# Refining a helical minibinder against a cupin domain

The starting design is an 83-residue minibinder with three helices. It rests its second and third helices against a patch, made mostly of loops, on a cupin type-2 domain-containing protein from Pusillimonas.

Target sequence: MNGFKVRRIEDAEYVSYGPKSDLRVLIGDARQSTPIRTALQTCQPGYDVPFHCHPYIEYLIVLEGSAEFRIEDDGVQTVVAKKGDTVELHPGVWHAFTTSPTEVTQLLGIHISSERIVNYKPDVKIDSRGFRIEG

Starting binder sequence: GIEQEYRGAMATINGTLSSGLFSPVFVSQLRQVRDYVQLAMRRVRRAIRRGASAEEIGRAKRRARRAMAFALNQIAKEIIRMS

The two are predicted to dock like this:
């Protein structure tokens, strides 16, 4: 029984969103054994993430590149987050983003929940793990 | 008015949180939802206290009402899922 654990990135759950984006789950598992979940998302230039929200707080930290967020807050608010910025999204706040048209963007998503729950608009399909299916 | 709506929503939310009937995961999420409802309502009260425009107060009220509606919907969904 160890008082610590190293989660190796090569062992992280990998999710492909086709040729333009992927996601690696850094904290979290199917047993929901962690108090938060985090994922590292890598996006090729101009990648678009459709509107979604969560029943918990999400922090999105821009580690590389930039993203233009569209956030539903009594109408759609538009804001650009650049490297080093954090976007804080409260429960039920719908948001979408499009990444830099010229650079690879890396985002660290932090979900304040042991369970991944993502609400999409009705036309978005999800797999059995709750990840978006493109196309 | 919105103060009465808020009292009702908070009674439901707090009753749900204290019931002992819901999973730790749902309780953690609902506490975060409650915190946002409270924040949104504090902003309504601040806008009124500072004599903000009717438009600014209206926006704050709409935001608070959406947060309350989201909270109540999350509770209803969870009750249905558990049944």
């Amino acid at each position: 029984m160890n008082g610590f654990k190293v989660r190796r990135i090569e062992d992280a759950e990998y999710v492909s969103y086709g040729p333009k984006s992927d996601l690696r789950v850094l904290i979290g598992d199917a047993r929901q054994s962690t108090p938060i979940r985090t994922a590292l998302q890598t996006c090729q230039p101009g990648y678009d993430v459709p509107f979604h929200c969560h029943p918990y707080i999400e922090y999105l930290i821009v580690l590389e590149g930039s993203a233009e967020f569209r956030i539903e807050d009594d109408g759609v608010q538009t804001v650009v987050a650049k490297k080093g910025d954090t976007v804080e999204l409260h429960p039920g706040v719908w948001h979408a983003f499009t990444t830099s048209p010229t650079e690879v963007t890396q985002l660290l998503g932090i979900h304040i929940s042991s369970e991944r729950i993502v609400n999409y608009k009705p036309d978005v399909k999800i797999d059995s793990r709750g990840f978006r299916i493109e196309g | 008015g919105i103060e009465q709506e808020y009292r009702g929503a908070m009674a439901t939310i707090n009753g749900t949180l204290s019931s002992g009937l819901f999973s730790p995961v749902f309780v953690s999420q609902l506490r975060q939802v409650r915190d946002y409802v409270q924040l949104a309502m504090r902003r309504v009260r601040r806008a009124i206290r500072r004599g903000a425009s009717a438009e600014e107060i209206g926006r704050a009220k709409r935001r608070a009402r959406r947060a309350m509606a989201f909270a109540l919907n999350q509770i209803a969904k969870e009750i249905i899922r558990m049944s």

On binder helix 2, Q29 lies against target Y56 and hydrogen-bonds to S113. Binder Q32 nestles among target Y56, I57 and I112, hydrogen-bonding to the backbone of the last two. Binder V33 meets target P91, and binder Y36 covers target H90, P91 and V93.

On helix 3, binder F70 sits against target P55, P91 and G92. Binder R59, R62, R63 and R66 face two target aspartates, D73 and D74.

Each effect described here, like each structure, comes from a computer model's assessment of the interface rather than from measurement. Every variant is built from and compared with the reference, the best design up to that point. Substitutions are always in the binder.

## 1. Q29→E

Q29→E is predicted to weaken binding. The glutamate still lies against target Y56, but the hydrogen bond to target S113 is gone, and a negative charge now sits near target E115. Glutamine and glutamate are almost the same shape, so the lost bond and the repulsion between like charges are the likely causes. The starting design remains the reference.

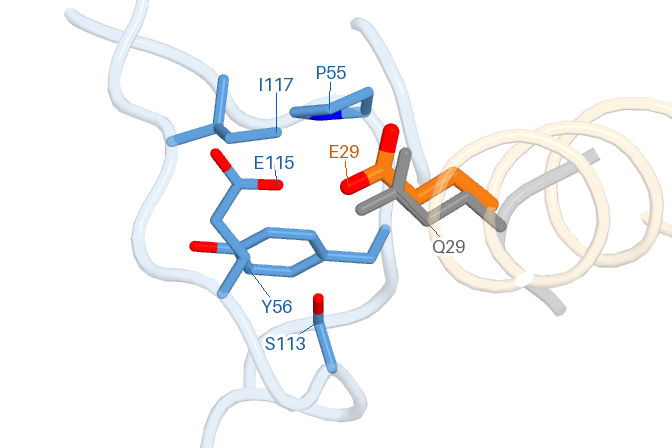
Q29→E near target Y56, S113 and E115, with the old side chain in gray, the new one in orange and target residues in blue. In every panel, a dashed line is a polar contact in that particular model; some don't hold up in repeat predictions, and the text doesn't count them.

## 2. F70→M

The F70→M variant scores far below the reference and is dropped. The phenylalanine spans target P55, P91 and G92, whereas the methionine variant cannot be placed reliably on the target. Proline rings and glycine backbone make good partners for a flat aromatic face. A flexible methionine, although hydrophobic, may be a poor replacement for that face.

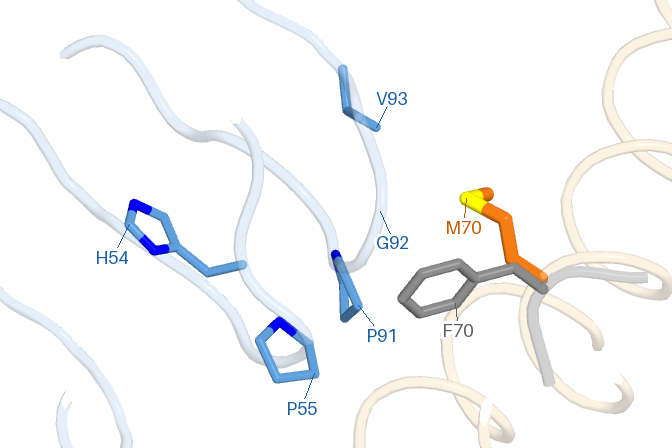
F70→M with target P55, P91 and G92.

## 3. L39→P

L39→P is predicted to destabilize the complex severely, so leucine stays. It only grazes target H90, and proline makes no lasting contact. So small a loss hardly explains the result. More probably, proline, which lacks the backbone NH needed for helical hydrogen bonding, distorts helix 2 about a turn from binder Y36.

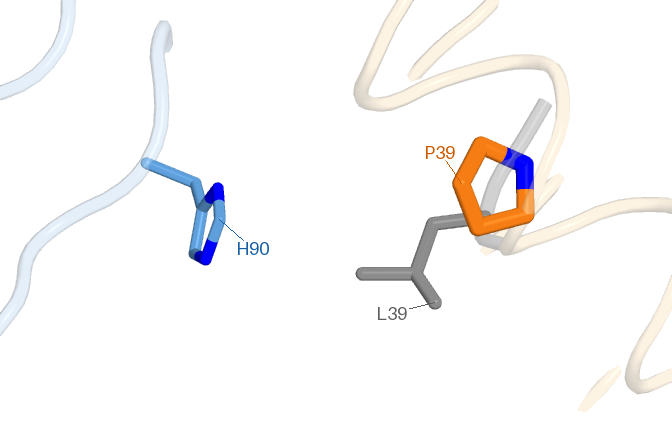
L39→P beside target H90.

## 4. V33→S + Y36→H

Together, V33→S + Y36→H score far below the reference, and neither is kept. The original pair covers target P91, with the tyrosine also reaching H90 and V93. The variant has no dependable docked position. Serine and histidine offer less nonpolar surface to this patch, but the cost cannot be divided between them.

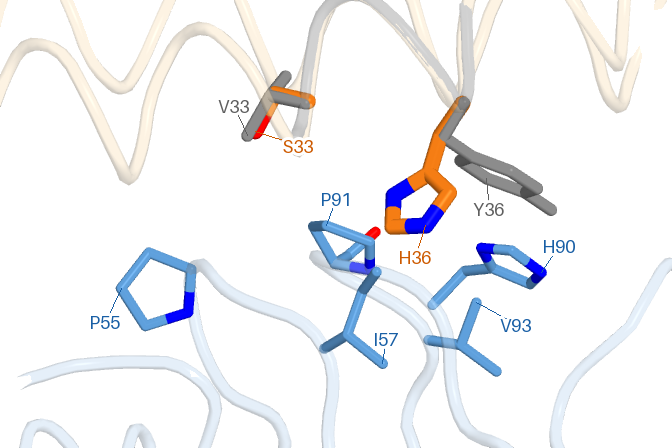
V33→S + Y36→H laid onto the reference's pose, with target P55, H90, P91 and V93.

## 5. R63→K

R63→K is predicted to strengthen binding. The arginine lies against target D73 and forms a salt bridge with it. Lysine preserves both interactions and also touches target D74. It keeps the positive charge that suits this acidic loop, and its slimmer tip may fit better beside the two aspartates. This variant becomes the reference.

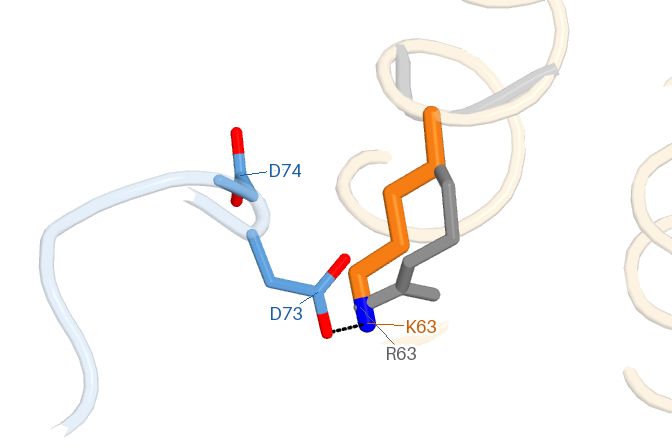
R63→K facing target D73 and D74.

## 6. Q29→Y

With Q29→Y, the design scores far below the reference. Tyrosine retains the contact with target Y56 and a hydrogen bond to S113, while adding a contact with I117 and a hydrogen bond to E115. These gains do not explain the outcome. The large ring may be hard to accommodate, which shows why extra contacts alone are a poor guide. Glutamine is retained.

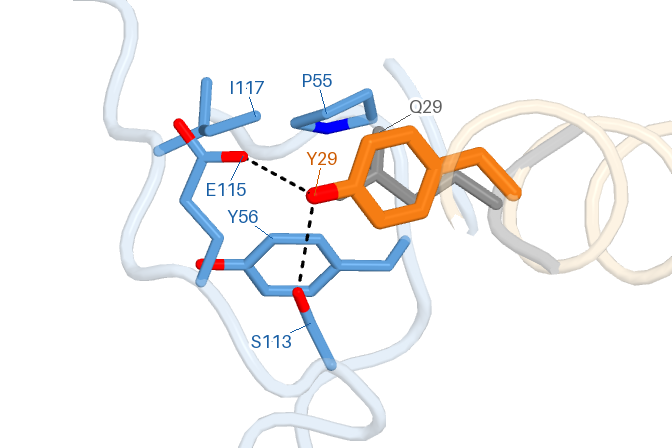
Q29→Y among target Y56, S113, E115 and I117.

## 7. Y36→T + L39→F

The combination Y36→T + L39→F is predicted to weaken binding greatly and is discarded. Where tyrosine covers target H90, P91 and V93, the short threonine only brushes the first two. Phenylalanine at binder position 39 does not fill in, and even loses the leucine's faint contact with target H90. Removing the tyrosine ring is a plausible cause, though the two substitutions are not separated.

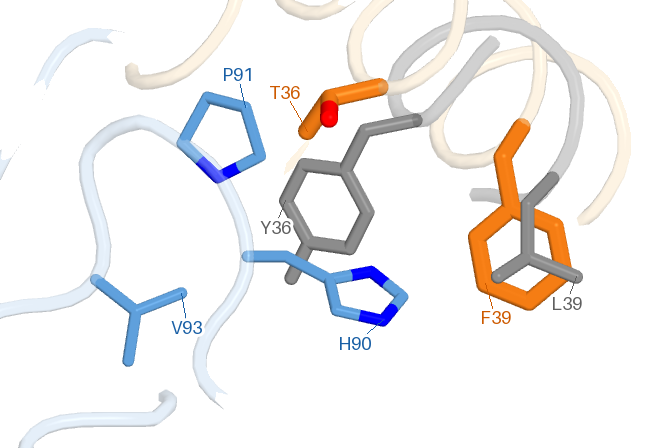
Y36→T + L39→F with target H90, P91 and V93.

## 8. Q29→Y + F70→K

Q29→Y + F70→K scores far below the reference, which is unchanged. The model finds no convincing arrangement for the complex, so new contacts cannot be described. Q29→Y is already very costly alone. F70→K also puts a charged, flexible chain where a ring met target P55, P91 and G92, but its own share is unknown.

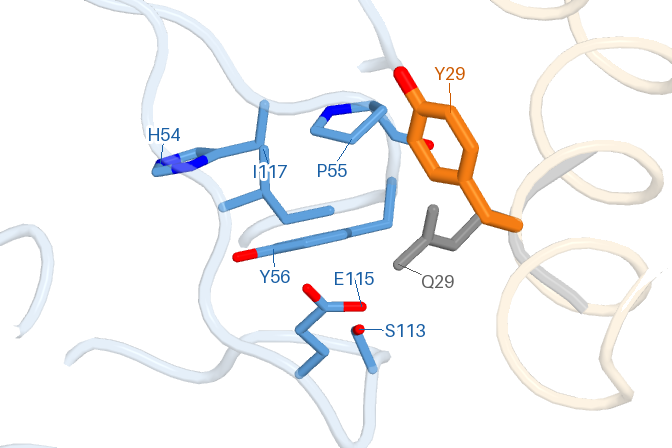
Q29→Y from this variant laid onto the reference's pose, near target Y56, S113 and E115.

## 9. I2→V + S28→A + K63→R + I79→K

I2→V + S28→A + K63→R + I79→K is predicted to destabilize the complex. Binder positions 2, 28 and 79 have no persistent target contact before or after. Restoring arginine at 63 keeps the salt bridge to target D73 but gives up the contact with D74, while binder R66 gains a salt bridge to that aspartate. The decline agrees with the earlier preference for lysine, although the other substitutions may contribute. None is carried forward.

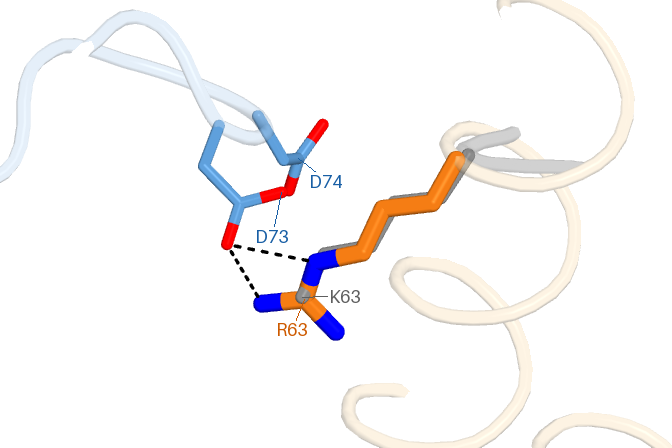
K63→R beside target D73 and D74.

## 10. V33→M + Y36→S

Pairing V33→M + Y36→S is predicted to weaken binding sharply, and both are set aside. Valine and tyrosine share the surface around target P91, but their replacements leave the binder's placement uncertain. The longer methionine evidently does not make up for the changes as a whole. Every variant lacking binder Y36 has fared badly, which suggests that its ring matters, although each carries a second substitution.

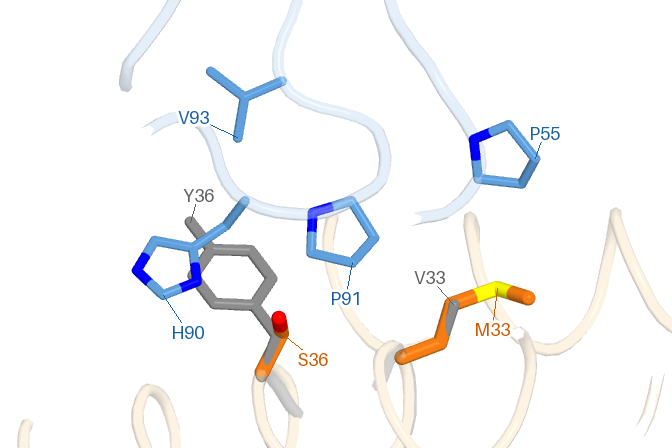
V33→M + Y36→S laid onto the reference's pose, with target H90, P91 and V93.

## 11. K77→R

K77→R scores about level with the reference. The lysine on helix 3 has no regular contact with the target, and arginine just reaches target N119. Keeping the same charge at the fringe of the interface seems to change little, and lysine stays.

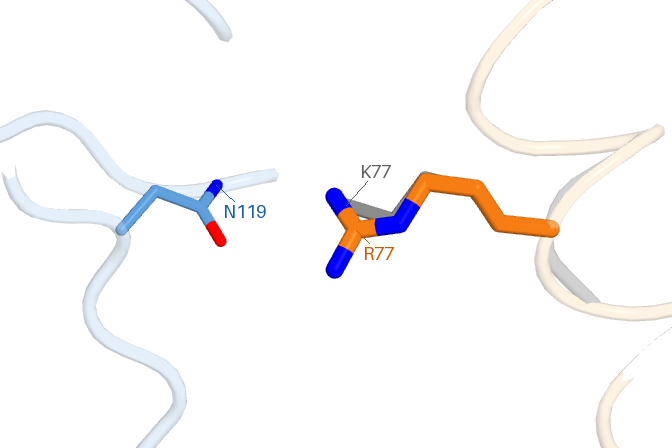
K77→R near target N119.

## 12. R62→F

R62→F is predicted to destabilize the complex strongly. Arginine forms a salt bridge with target D74, while phenylalanine makes no sustained contact at all. A nonpolar ring cannot pair with a carboxylate, so the lost charge interaction probably accounts for much of the decline. Neighboring positive residues apparently cannot stand in for binder R62, which is retained.

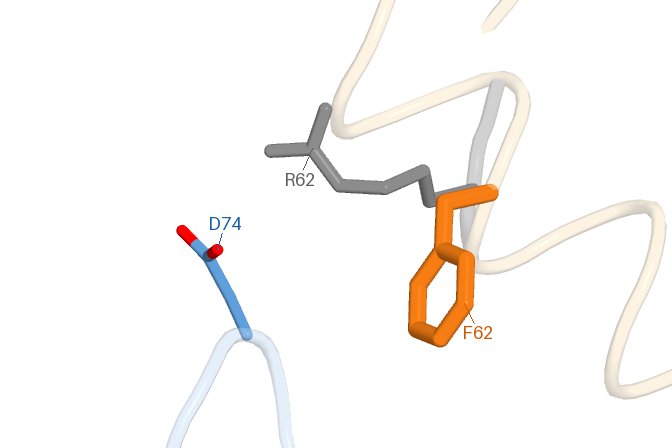
R62→F opposite target D74.

## 13. R59→T + F70→L

The variant R59→T + F70→L scores far below the reference and is not kept. Threonine still touches target D74, as arginine did, but brings no positive charge. Leucine holds on to target P91 and G92 while losing P55. Elsewhere, binder Q29 loses its hydrogen bond to target S113, hinting at a shift in how the binder sits. Either substitution could be responsible, though the result fits the earlier loss with methionine at 70.

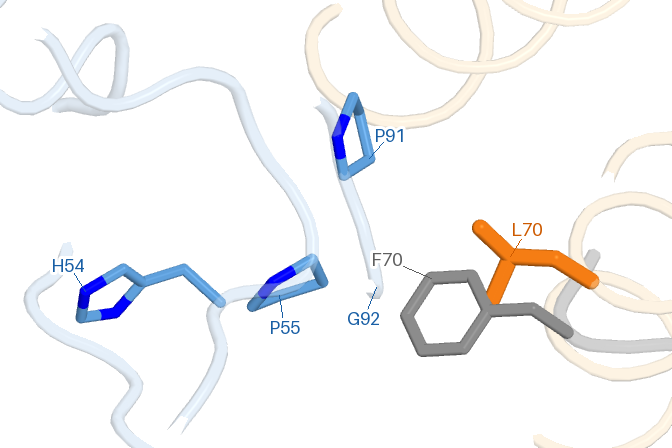
F70→L with target P55, P91 and G92.

## 14. Q29→A + Q74→F

Q29→A + Q74→F is predicted to stabilize the complex. Alanine gives up the glutamine's contact with target Y56 and hydrogen bond to S113, and rests against target P55 instead. On helix 3, binder Q74 only skims that same proline, whereas phenylalanine packs against it. Binder V25 also gains a contact with target E115.

A small side chain on one helix and a ring on the other may let the binder close more snugly around target P55. Neither can be credited alone, but the hydrogen bond from binder position 29 is dispensable in this combination. Both enter the new reference.

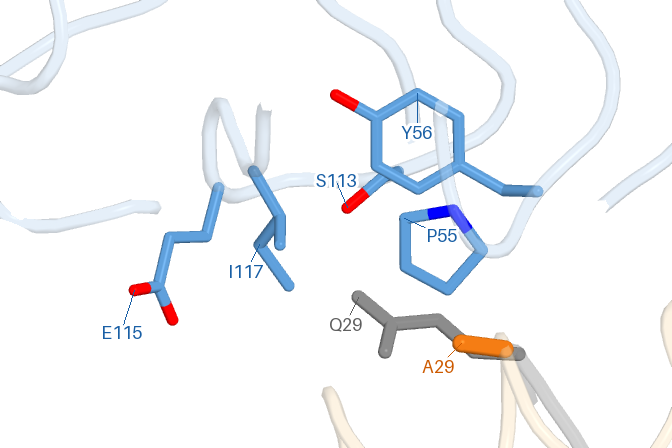
Q29→A near target P55, Y56 and S113.

## 15. R31→E

R31→E leaves predicted binding essentially unchanged, and arginine is kept. Neither side chain engages the target consistently. This probably explains why a charge reversal is tolerated here, right beside binder Q32 and its backbone hydrogen bonds.

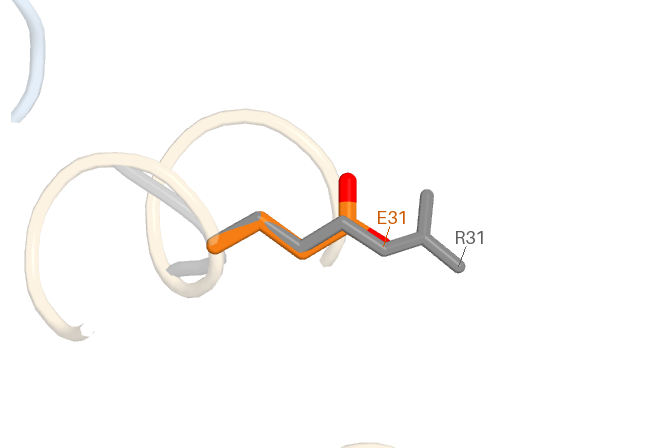
R31→E, with no target residue close enough to be drawn.

## 16. S28→E + A29→V + F70→Y + F74→V

S28→E + A29→V + F70→Y + F74→V scores far below the reference, and all four are dropped. In the reference, binder A29, F70 and F74 all touch target P55, F70 also meets target G92, and binder S28 has no stable contact. The variant yields no trustworthy docking geometry. Reshaping all three partners of the proline at once may spoil the fit, but no single substitution can be blamed.

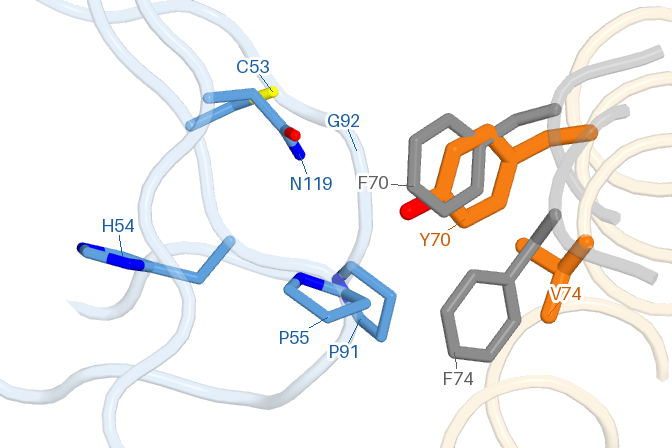
F70→Y + F74→V with target P55, P91 and G92.

## 17. N14→E + S28→N + V33→Q + I80→A

N14→E + S28→N + V33→Q + I80→A is predicted to strengthen binding. Asparagine at binder position 28 hydrogen-bonds to the backbone of target I112, where serine had no lasting contact. Binder V33 touches target P55 and P91; glutamine keeps the P91 contact and hydrogen-bonds to the backbone of P55. Binder Q32 also regains its contact with target I57. Binder positions 14 and 80 make no consistent target contact in either form.

Loops often leave backbone groups free to pair with amide side chains, so the new hydrogen bonds are a reasonable explanation, though neither is isolated. All four substitutions are carried forward.

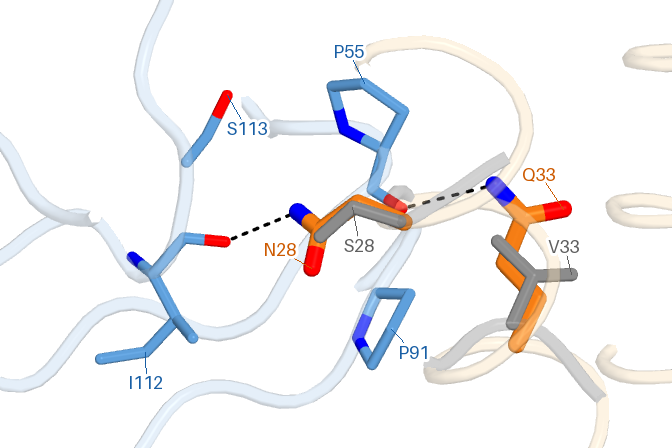
S28→N + V33→Q with target P55, P91 and I112.

## What the predictions favor

The best design is variant 17, which scores far above the start and has a confidently predicted interface. It carries N14→E + S28→N + Q29→A + V33→Q + R63→K + Q74→F + I80→A.

Final binder sequence: GIEQEYRGAMATIEGTLSSGLFSPVFVNALRQQRDYVQLAMRRVRRAIRRGASAEEIGRAKRKARRAMAFALNFIAKEIARMS

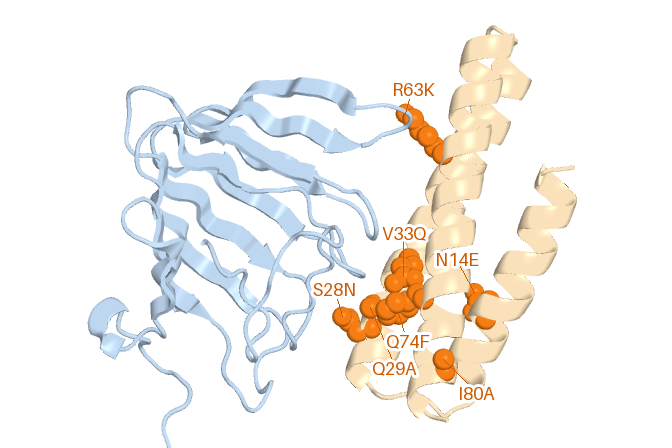
The final complex, with the target in pale blue, the binder in pale orange and side chains that differ from the start as orange spheres.

The predictions favor aromatic rings over the target's proline-bearing loops. Binder Y36 covers target H90, P91 and V93, binder F70 meets target P55 and G92, and binder F74 joins it at P55. Alanine at binder position 29, introduced together with F74, sits against the same proline.

Alongside these, the favored design uses amides to reach the target's backbone. Binder N28 bonds to target I112, binder Q32 to target I57 and I112, and binder Q33 to target P55. Q32 is never varied, so its importance is inferred from its contacts alone.

Opposite the acidic loop, the predictions favor positive charge. Binder R59 and R62 form salt bridges with target D74, and lysine is preferred to arginine at binder position 63, which pairs with target D73. Binder R66 ends up hydrogen-bonded to the backbone of target G92.

They disfavor glutamate or tyrosine at binder position 29, proline within helix 2 at 39, and phenylalanine in place of R62. Variants that replace Y36 or F70 all score poorly, though only F70→M is tested alone. Binder positions 31 and 77, which have little or no target contact, tolerate the substitutions tried.